Researcher: How does a small helical binder cover a surface where greasy side chains lie among charged ones, on strands bordered by loops? That is the problem posed by this site on an IrrE N-terminal-like domain-containing protein.

The target sequence is: MDIKLKVLNLIVKYGTKNPFKLAKKLNIEVLIEDLGEVRGLFKRVLRRKFIFINSKLNEFDKMLVCCHELGHAILHSSSEHQFLIDNTSLLRRSRLEDEANLFASYLLIPDDEVFEECEFRETETNFLMLEEIKRLRG

The starting minibinder, 63 residues long, is: MTEKERLIARLARIHNRGGAREIRRLGLAESTIPKLERIFARYIEVLYAEGDKEELEEMARRN

Predicted structure:
């Protein structure tokens, strides 16, 4: 699965890298709730998709969480993946989290000036964003 | 407790299974578990009111 290509195709298709606008265009409900110590989560119930973001996060961290959970919405929303998330060992869940983090890192590339350069500097930019995502996720 | 309320509570617990496990794994405050359950119950009730009752009942039976 080429996660980078999936992110680029979404940006081209919908004309935005803003994860809140992408969620709206994809009919994914983004809900800001007090989640206690949980930063965010993605849930599919029947055919409805929900991204929950902790209301206590600052605006930048809400964006990071939205990008991460959008990764789950795009990559892991099938009923098979949702069953795995709910019922499987942490080792398999760790791989799904790594995929969502990678998705988020490609989506978080800051502005249009680095679009072509990001492919060659991908590792450095994505590393910085992955470290921010890891800091938030713990 | 009505049949509707039992269904919604059951589904909220089912959808919270993964989150509860993660909260415990990370050592987060366990008070977060019932908080998430109440949030999920609220949104499952919205789906019920929108006419998804039969599909929600099927989901509960499978789990």
């Amino acid at each position: 699965m080429d996660i980078k290509l999936k992110v680029l195709n979404l940006i081209v298709k919908y004309g935005t890298k803003n994860p809140f606008k992408l969620a709206k265009k994809l009919n994914i409900e983004v809900l800001i709730e007090d989640l206690g110590e949980v930063r965010g989560l993605f849930k599919r119930v029947l055919r409805r998709k929900f991204i929950f973001i902790n209301s206590k996060l600052n605006e930048f961290d809400k964006m990071l969480v939205c990008c991460h959970e959008l990764g789950h919405a795009i990559l892991h929303s099938s009923s098979e993946h949702q069953f795995l998330i709910d019922n499987t060992s942490l080792l398999r869940r760790s791989r799904l989290e790594d995929e969502a983090n990678l998705f988020a890192s490609y989506l978080l590339i800051p502005d249009d000036e680095v679009f072509e350069e990001c492919e060659f500097r991908e590792t450095e930019t994505n590393f910085l964003m992955l470290e921010e995502i890891k800091r938030l996720r713990g | 407790m009505t049949e509707k309320e039992r269904l919604i509570a059951r589904l909220a617990r089912i959808h919270n299974r993964g989150g509860a496990r993660e909260i415990r794994r990370l050592g987060l405050a366990e008070s977060t578990i019932p908080k998430l359950e109440r949030i999920f119950a609220r949104y499952i009730e919205v789906l019920y009111a929108e006419g998804d009752k039969e599909e929600l009942e099927e989901m509960a039976r499978r789990n």

Modeller: It has to bury nonpolar surface while leaving polar groups with partners or water. At the start, its helix 2 lies across the target's strands, while helices 1 and 3 reach the neighbouring loops. All the structures and outcomes here are computed predictions, and real binding may differ.

Researcher: Call the best design so far the template, with each mutant built on it. What do I39W and L56Y do together?

Modeller: They are predicted to impair binding. In the template, Ile39 on helix 2 rests against the target's Glu33 and Phe52, and Leu56 on helix 3 touches the target's Leu46. The mutant cannot be placed reliably. The larger rings may crowd these spots, but neither mutation can be blamed alone.

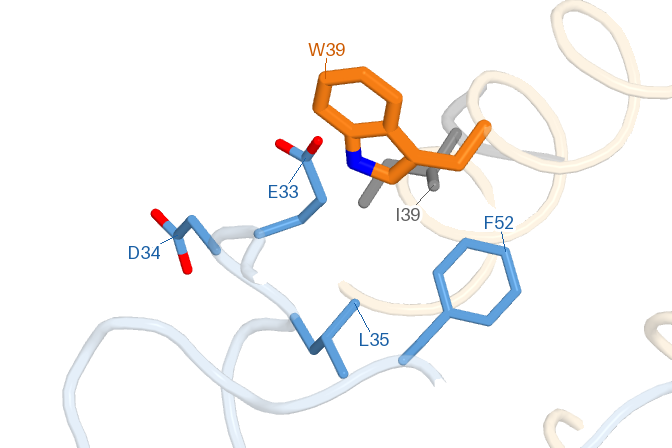
I39W is shown with the old side chain in gray, the new one in orange, and target Glu33, Asp34, Leu35 and Phe52 in blue. The close-ups each come from a single predicted structure, whose polar contacts are dashed; the description keeps to bonds found in a majority of the models.

Researcher: What about F40E, on helix 2?

Modeller: It is expected to hurt. The binder's Phe40 sits against Leu41, Lys43 and Phe52 on the target's strands, and with glutamate no dependable arrangement emerges. Burying a carboxylate there probably costs more than the nearby lysine can repay.

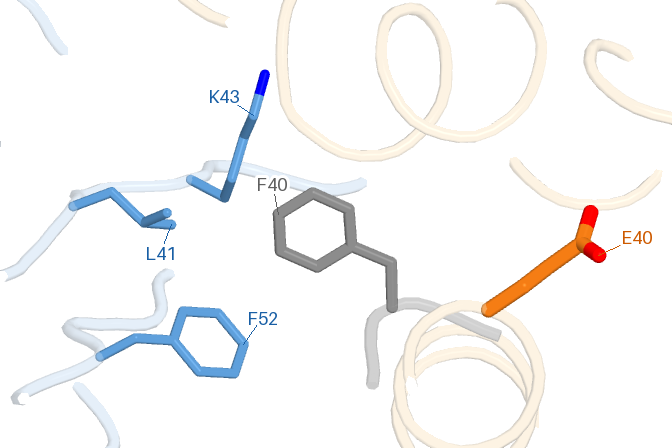
F40E is laid onto the template's pose beside target Leu41, Lys43 and Phe52.

Researcher: And F40Y?

Modeller: The modelled interface deteriorates again, and the binder's position becomes uncertain. Tyrosine keeps the ring that meets the target's Leu41, Lys43 and Phe52, so its added hydroxyl may lack room or a hydrogen-bond partner.

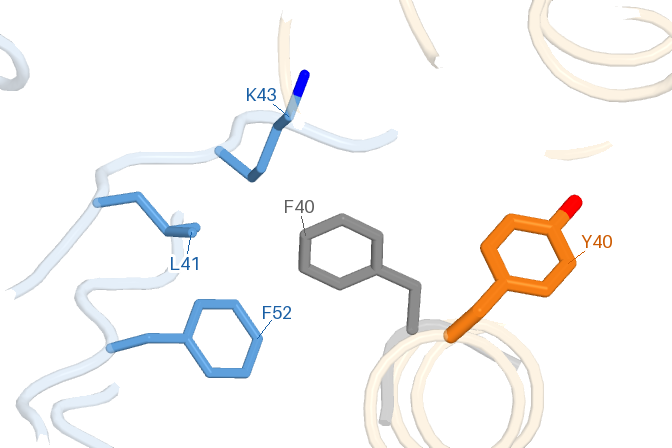
F40Y is overlaid on the template's pose with target Leu41, Lys43 and Phe52.

Researcher: How does I39A fare?

Modeller: It is predicted to improve binding greatly, and this mutant becomes the template. Ala39 still touches the target's Glu33 and Phe52, while the binder's Thr32, Leu36 and Arg42 gain packing against the target's Gly36, Val38 and Glu33, respectively. Helix 1 gives up hydrogen bonds to the target's Lys43 and Asp86, and a salt bridge to its Arg93. A smaller side chain plausibly lets helix 2 settle closer, outweighing those losses.

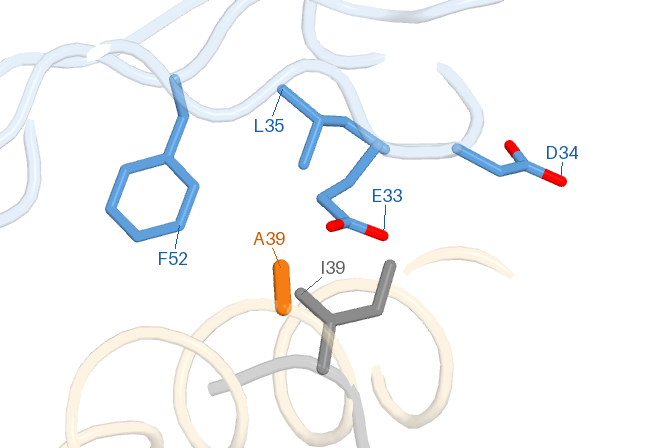
I39A appears with target Glu33, Asp34, Leu35 and Phe52.

Researcher: What happens with G18Y and E22Y, both on helix 1?

Modeller: Together they are expected to hurt. The binder's Gly18 has no lasting contact and its Glu22 only grazes the target's Arg92. Neither tyrosine finds a steady partner, and the binder's Leu47 loses the target's Val45. The added aromatic surface seems to bring nothing in return.

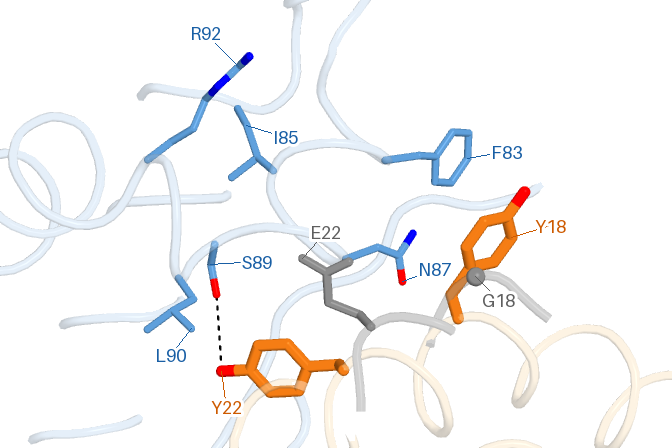
E22Y and G18Y are shown with target Phe83, Ile85, Asn87, Ser89, Leu90 and Arg92.

Researcher: And A29S, in the loop between helices 1 and 2?

Modeller: Predicted binding is about the same, so the template keeps alanine. Either residue hydrogen-bonds to the target's Glu37 through its own backbone, which may be why the extra hydroxyl matters little.

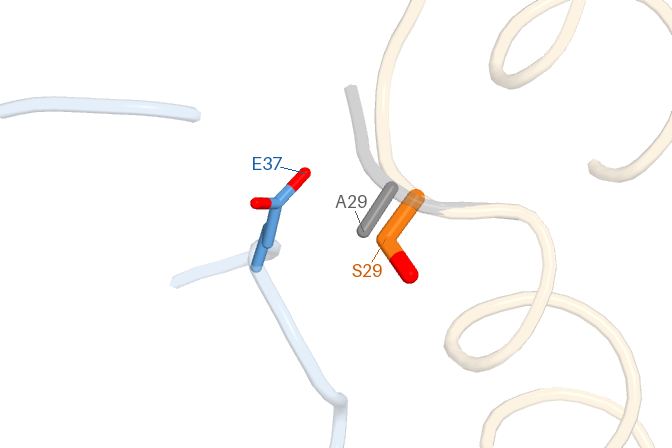
A29S is drawn beside target Glu37.

Researcher: What does T32Q do, early in helix 2?

Modeller: The modelled interface deteriorates sharply. The binder's Thr32 lies against the target's Gly36 and hydrogen-bonds to the backbone of its Glu37. Glutamine keeps both contacts and also leans on Glu37, but the binder's Leu28 and Ala29 lose their hold on that residue. The binder's Lys35 also stops packing against the target's Asp34 and comes near the like-charged target Lys56. The longer side chain appears to displace its neighbours.

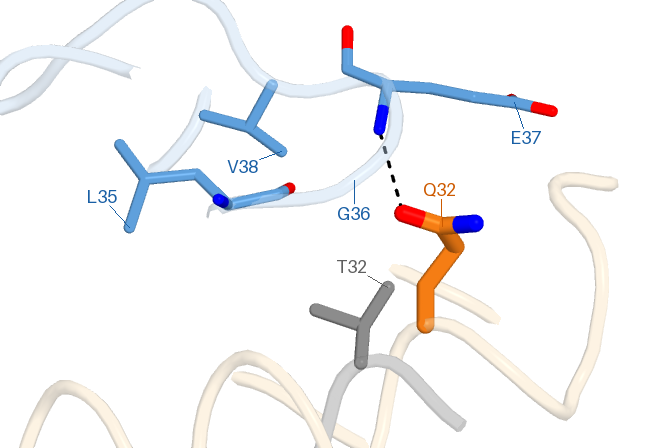
T32Q appears with target Leu35, Gly36, Glu37 and Val38.

Researcher: And T32W?

Modeller: It is expected to hurt badly. Threonine's fit against the target's Gly36 and Glu37 gives way to a complex too uncertain to read. Taken with glutamine, this suggests that there is little room beside this target loop.

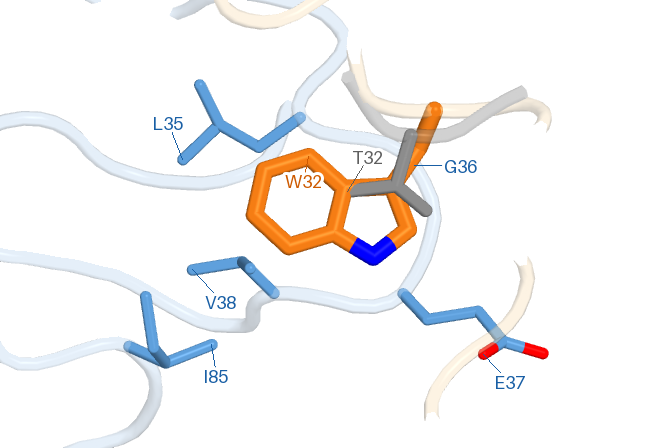
T32W is laid onto the template's pose with target Leu35, Gly36, Glu37, Val38 and Ile85.

Researcher: What about L28R, in the binder's loop?

Modeller: It is predicted to impair binding. Leu28 rests on the target's Glu37, whereas arginine only brushes it and forms no salt bridge despite the opposite charge. The binder's Tyr43 also loses contact with the target's Lys43. Glutamate has a nonpolar stem, and leucine may be using that.

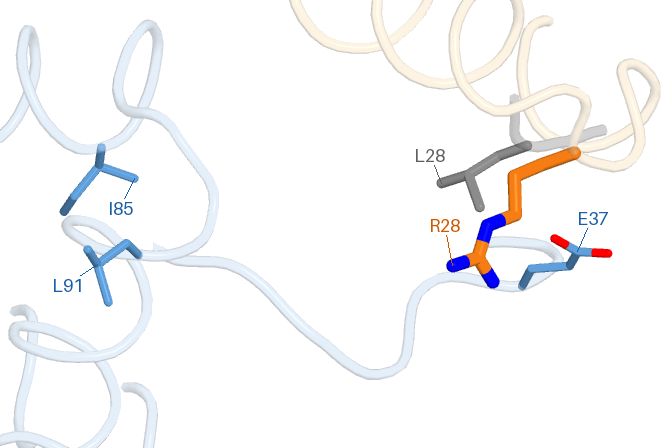
L28R is shown with target Glu37, Ile85 and Leu91.

Researcher: And L28N?

Modeller: Here the modelled interface deteriorates severely, leaving no trustworthy placement. Asparagine is close to leucine in shape but polar, which fits the idea that nonpolar contact with the target's Glu37 is useful in this template.

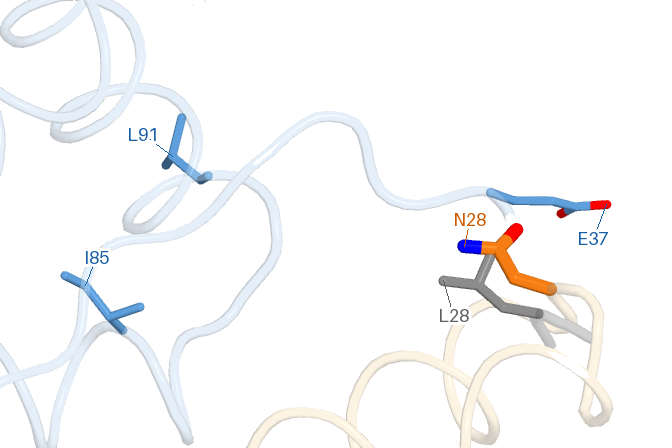
L28N is drawn with target Glu37, Ile85 and Leu91.

Researcher: How do E22D and D52L fare together?

Modeller: They are expected to help, and both enter the template. Where Glu22 only skims the target's Arg92, Asp22 hydrogen-bonds to the target's Ser89 and the backbone of Leu90, and nestles against Leu90 and Leu91. Nearby, the binder's Gly19 gains a backbone-to-backbone hydrogen bond with the target's Thr88, and the binder's Ile23 meets that same Leu90.

On helix 3, Leu52 keeps aspartate's contact with the target's Leu46 but loses its salt bridge to the target's Arg47. The binder's Lys35 also approaches the target's Lys56, a possible repulsion. The shorter acid may let helix 1 close onto the target loop, though the credit cannot be divided between the mutations.

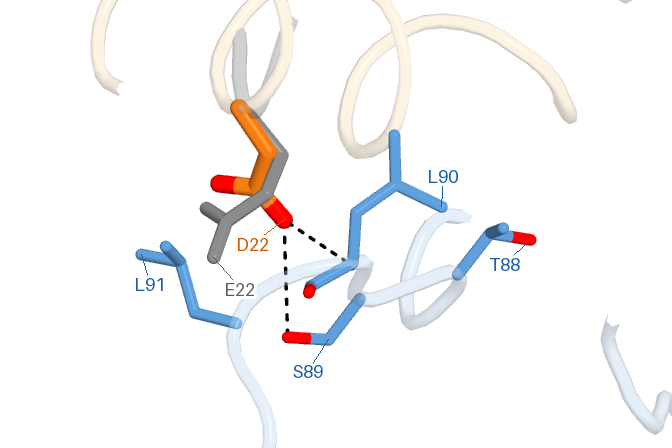
E22D is shown with the old binder laid onto the new pose, beside target Thr88, Ser89, Leu90 and Leu91.

Researcher: What about D22E with L56E?

Modeller: This pair is predicted to impair binding greatly, and the mutant has no reliable bound arrangement. It lengthens the acid that meets the target's Ser89, Leu90 and Leu91, and puts a charge where the binder's Leu56 touches the target's Leu46. Either could be responsible.

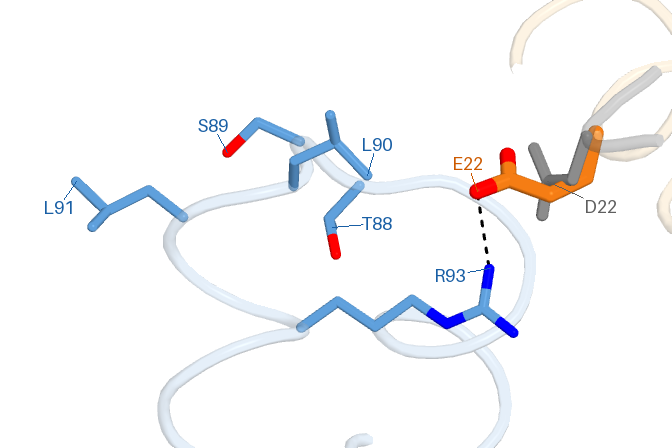
D22E appears with target Thr88, Ser89, Leu90, Leu91 and Arg93.

Researcher: What does L47A do, late in helix 2?

Modeller: It is expected to hurt a great deal. Leu47 reaches the target's Val45, Arg48 and Phe50, and alanine holds none of them. Although the binder's Glu50 gains packing against Arg48, its Gly19 and Asp22 lose contacts with the target's Thr88, Ser89 and Leu91. Leucine's bulk probably anchors this end of the helix.

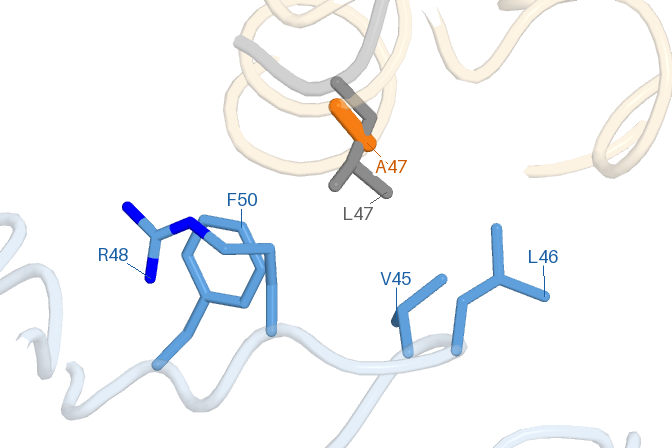
L47A is drawn with target Val45, Leu46, Arg48 and Phe50.

Researcher: And F40V?

Modeller: The modelled interface deteriorates sharply. In this template Phe40 touches the target's Leu41, Phe52 and Thr88, while the valine mutant cannot be positioned with confidence. Valine is nonpolar but short. Together with glutamate and tyrosine, it suggests that this spot needs both phenylalanine's reach and its lack of polarity.

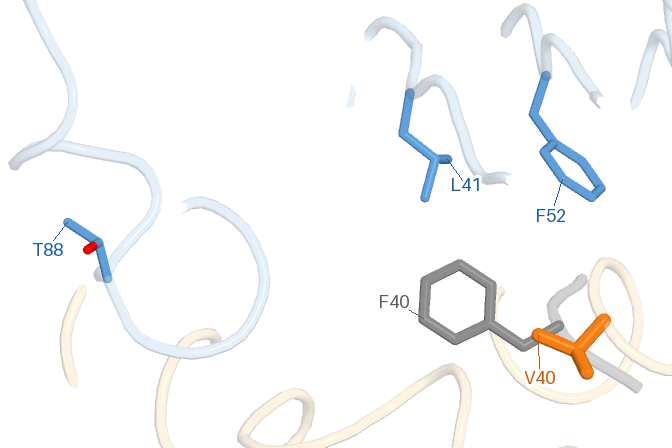
F40V is shown beside target Leu41, Phe52 and Thr88.

Researcher: How about L56I?

Modeller: It is expected to make little difference, and the template keeps leucine. Isoleucine has only a glancing contact with the target's Leu46, and the binder's Glu50 comes near the like-charged target Glu29. The exact nonpolar shape at position 56 seems to matter little.

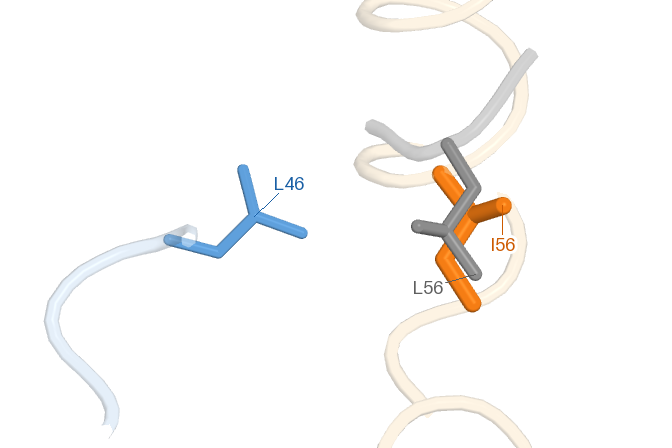
L56I appears next to target Leu46.

Researcher: What comes of D22N with L28Y?

Modeller: They are predicted to impair binding severely. Tyr28 keeps leucine's contact with the target's Glu37 and adds Val38, but Asn22 holds none of aspartate's partners. The binder's Gly19, Ile23 and Leu26 also let go of the target's Thr88, Leu90 and Leu91. That pattern hints at a role for the carboxylate, although the tyrosine could also be shifting helix 1.

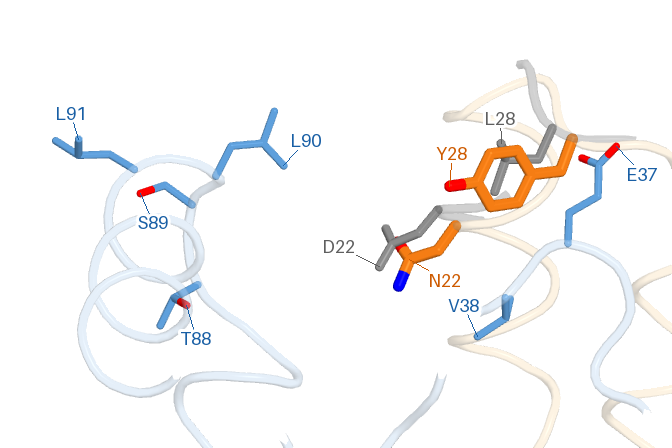
D22N and L28Y are drawn with target Glu37, Val38, Thr88, Ser89, Leu90 and Leu91.

Researcher: And Y43M, on helix 2?

Modeller: The modelled interface improves, and Met43 joins the template. Like tyrosine, it lies against the target's Lys43, Val45, Phe50 and Phe52. The binder's Val46 gains contact with the target's Glu29, although the binder's Glu50 also comes near that acid. A flexible side chain without a hydroxyl may fit these strands more closely, but the unchanged partners leave the reason open.

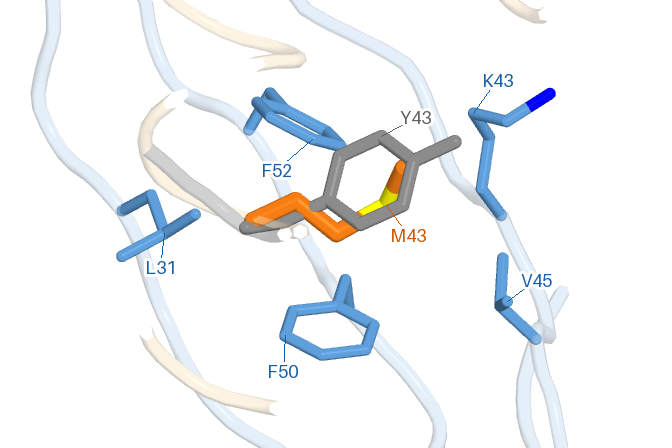
Y43M is shown with target Leu31, Lys43, Val45, Phe50 and Phe52.

Researcher: What does L52F do?

Modeller: Predicted binding hardly changes, so leucine stays. Phenylalanine keeps the contact with the target's Leu46 and also reaches its Arg48, but the added contact brings no evident benefit.

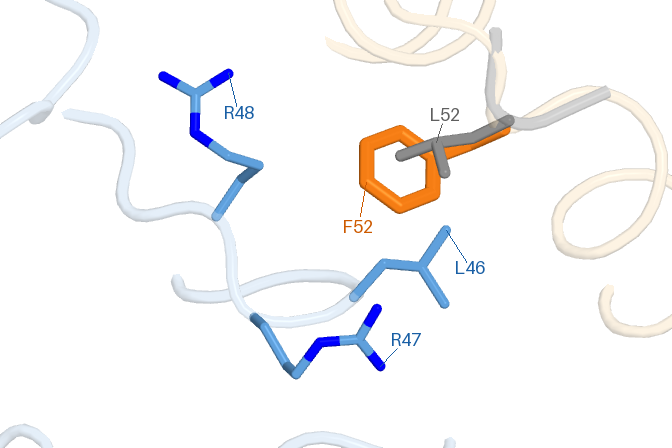
L52F appears with target Leu46, Arg47 and Arg48.

Researcher: And L36F with R42A, both on helix 2?

Modeller: The modelled interface is about as good as before, and neither mutation is kept. Phe36 adds the target's Leu41 to leucine's partners, Leu35 and Val38. Ala42 loses arginine's salt bridge to the target's Glu33, and only skims that residue and Leu31. The binder's Gly19 and Asp22 also shed contacts with the target's Thr88, Leu90 and Leu91. Gains and losses may cancel, or each may be small.

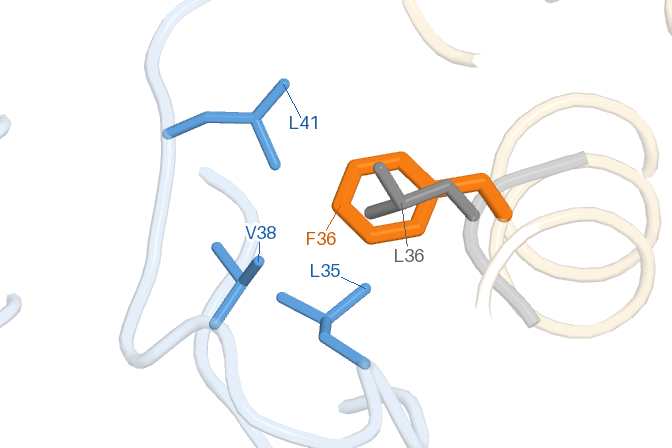
L36F is drawn with target Leu35, Val38 and Leu41.

Researcher: Which design ranks best overall?

Modeller: The one carrying E22D, I39A, Y43M and D52L. It is predicted to bind far better than the start, and its interface is modelled with confidence.

Its sequence is: MTEKERLIARLARIHNRGGARDIRRLGLAESTIPKLERAFARMIEVLYAEGLKEELEEMARRN

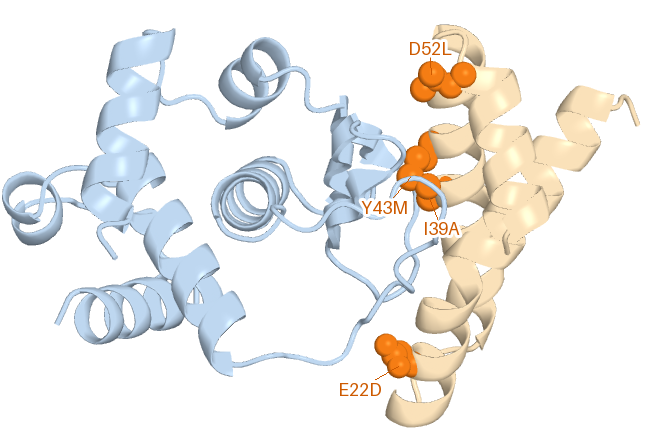
The whole final complex is shown with the target in pale blue, the binder in pale orange, and the side chains that differ from the start as orange spheres.

Researcher: So what does this target want from a binder?

Modeller: The predictions favor a closely fitted nonpolar face on helix 2, over the target's Leu41, Val45, Phe50 and Phe52. On the binder, that means a small alanine at 39, phenylalanine at 40, methionine over tyrosine at 43, and leucine's bulk at 47. Around this face, the binder's Lys35, Arg42 and Glu50 form salt bridges with the target's Asp34, Glu33 and Arg48, though no mutant isolates their worth. Near the target's Glu37, the predictions favor a compact threonine at binder position 32 and leucine at 28, even though Leu28 is not among the best design's steady contacts.

On the flanks, they favor the binder's Asp22 and Leu52 as a pair, the first against the target's Leu90 and Leu91 and the second beside its Leu46. Phenylalanine at 52 and isoleucine at 56 do about as well as leucine. They disfavor a charged, hydroxyl-bearing or short side chain at binder position 40, a long or bulky one at 32, arginine or asparagine at 28, and trimming 47 to alanine.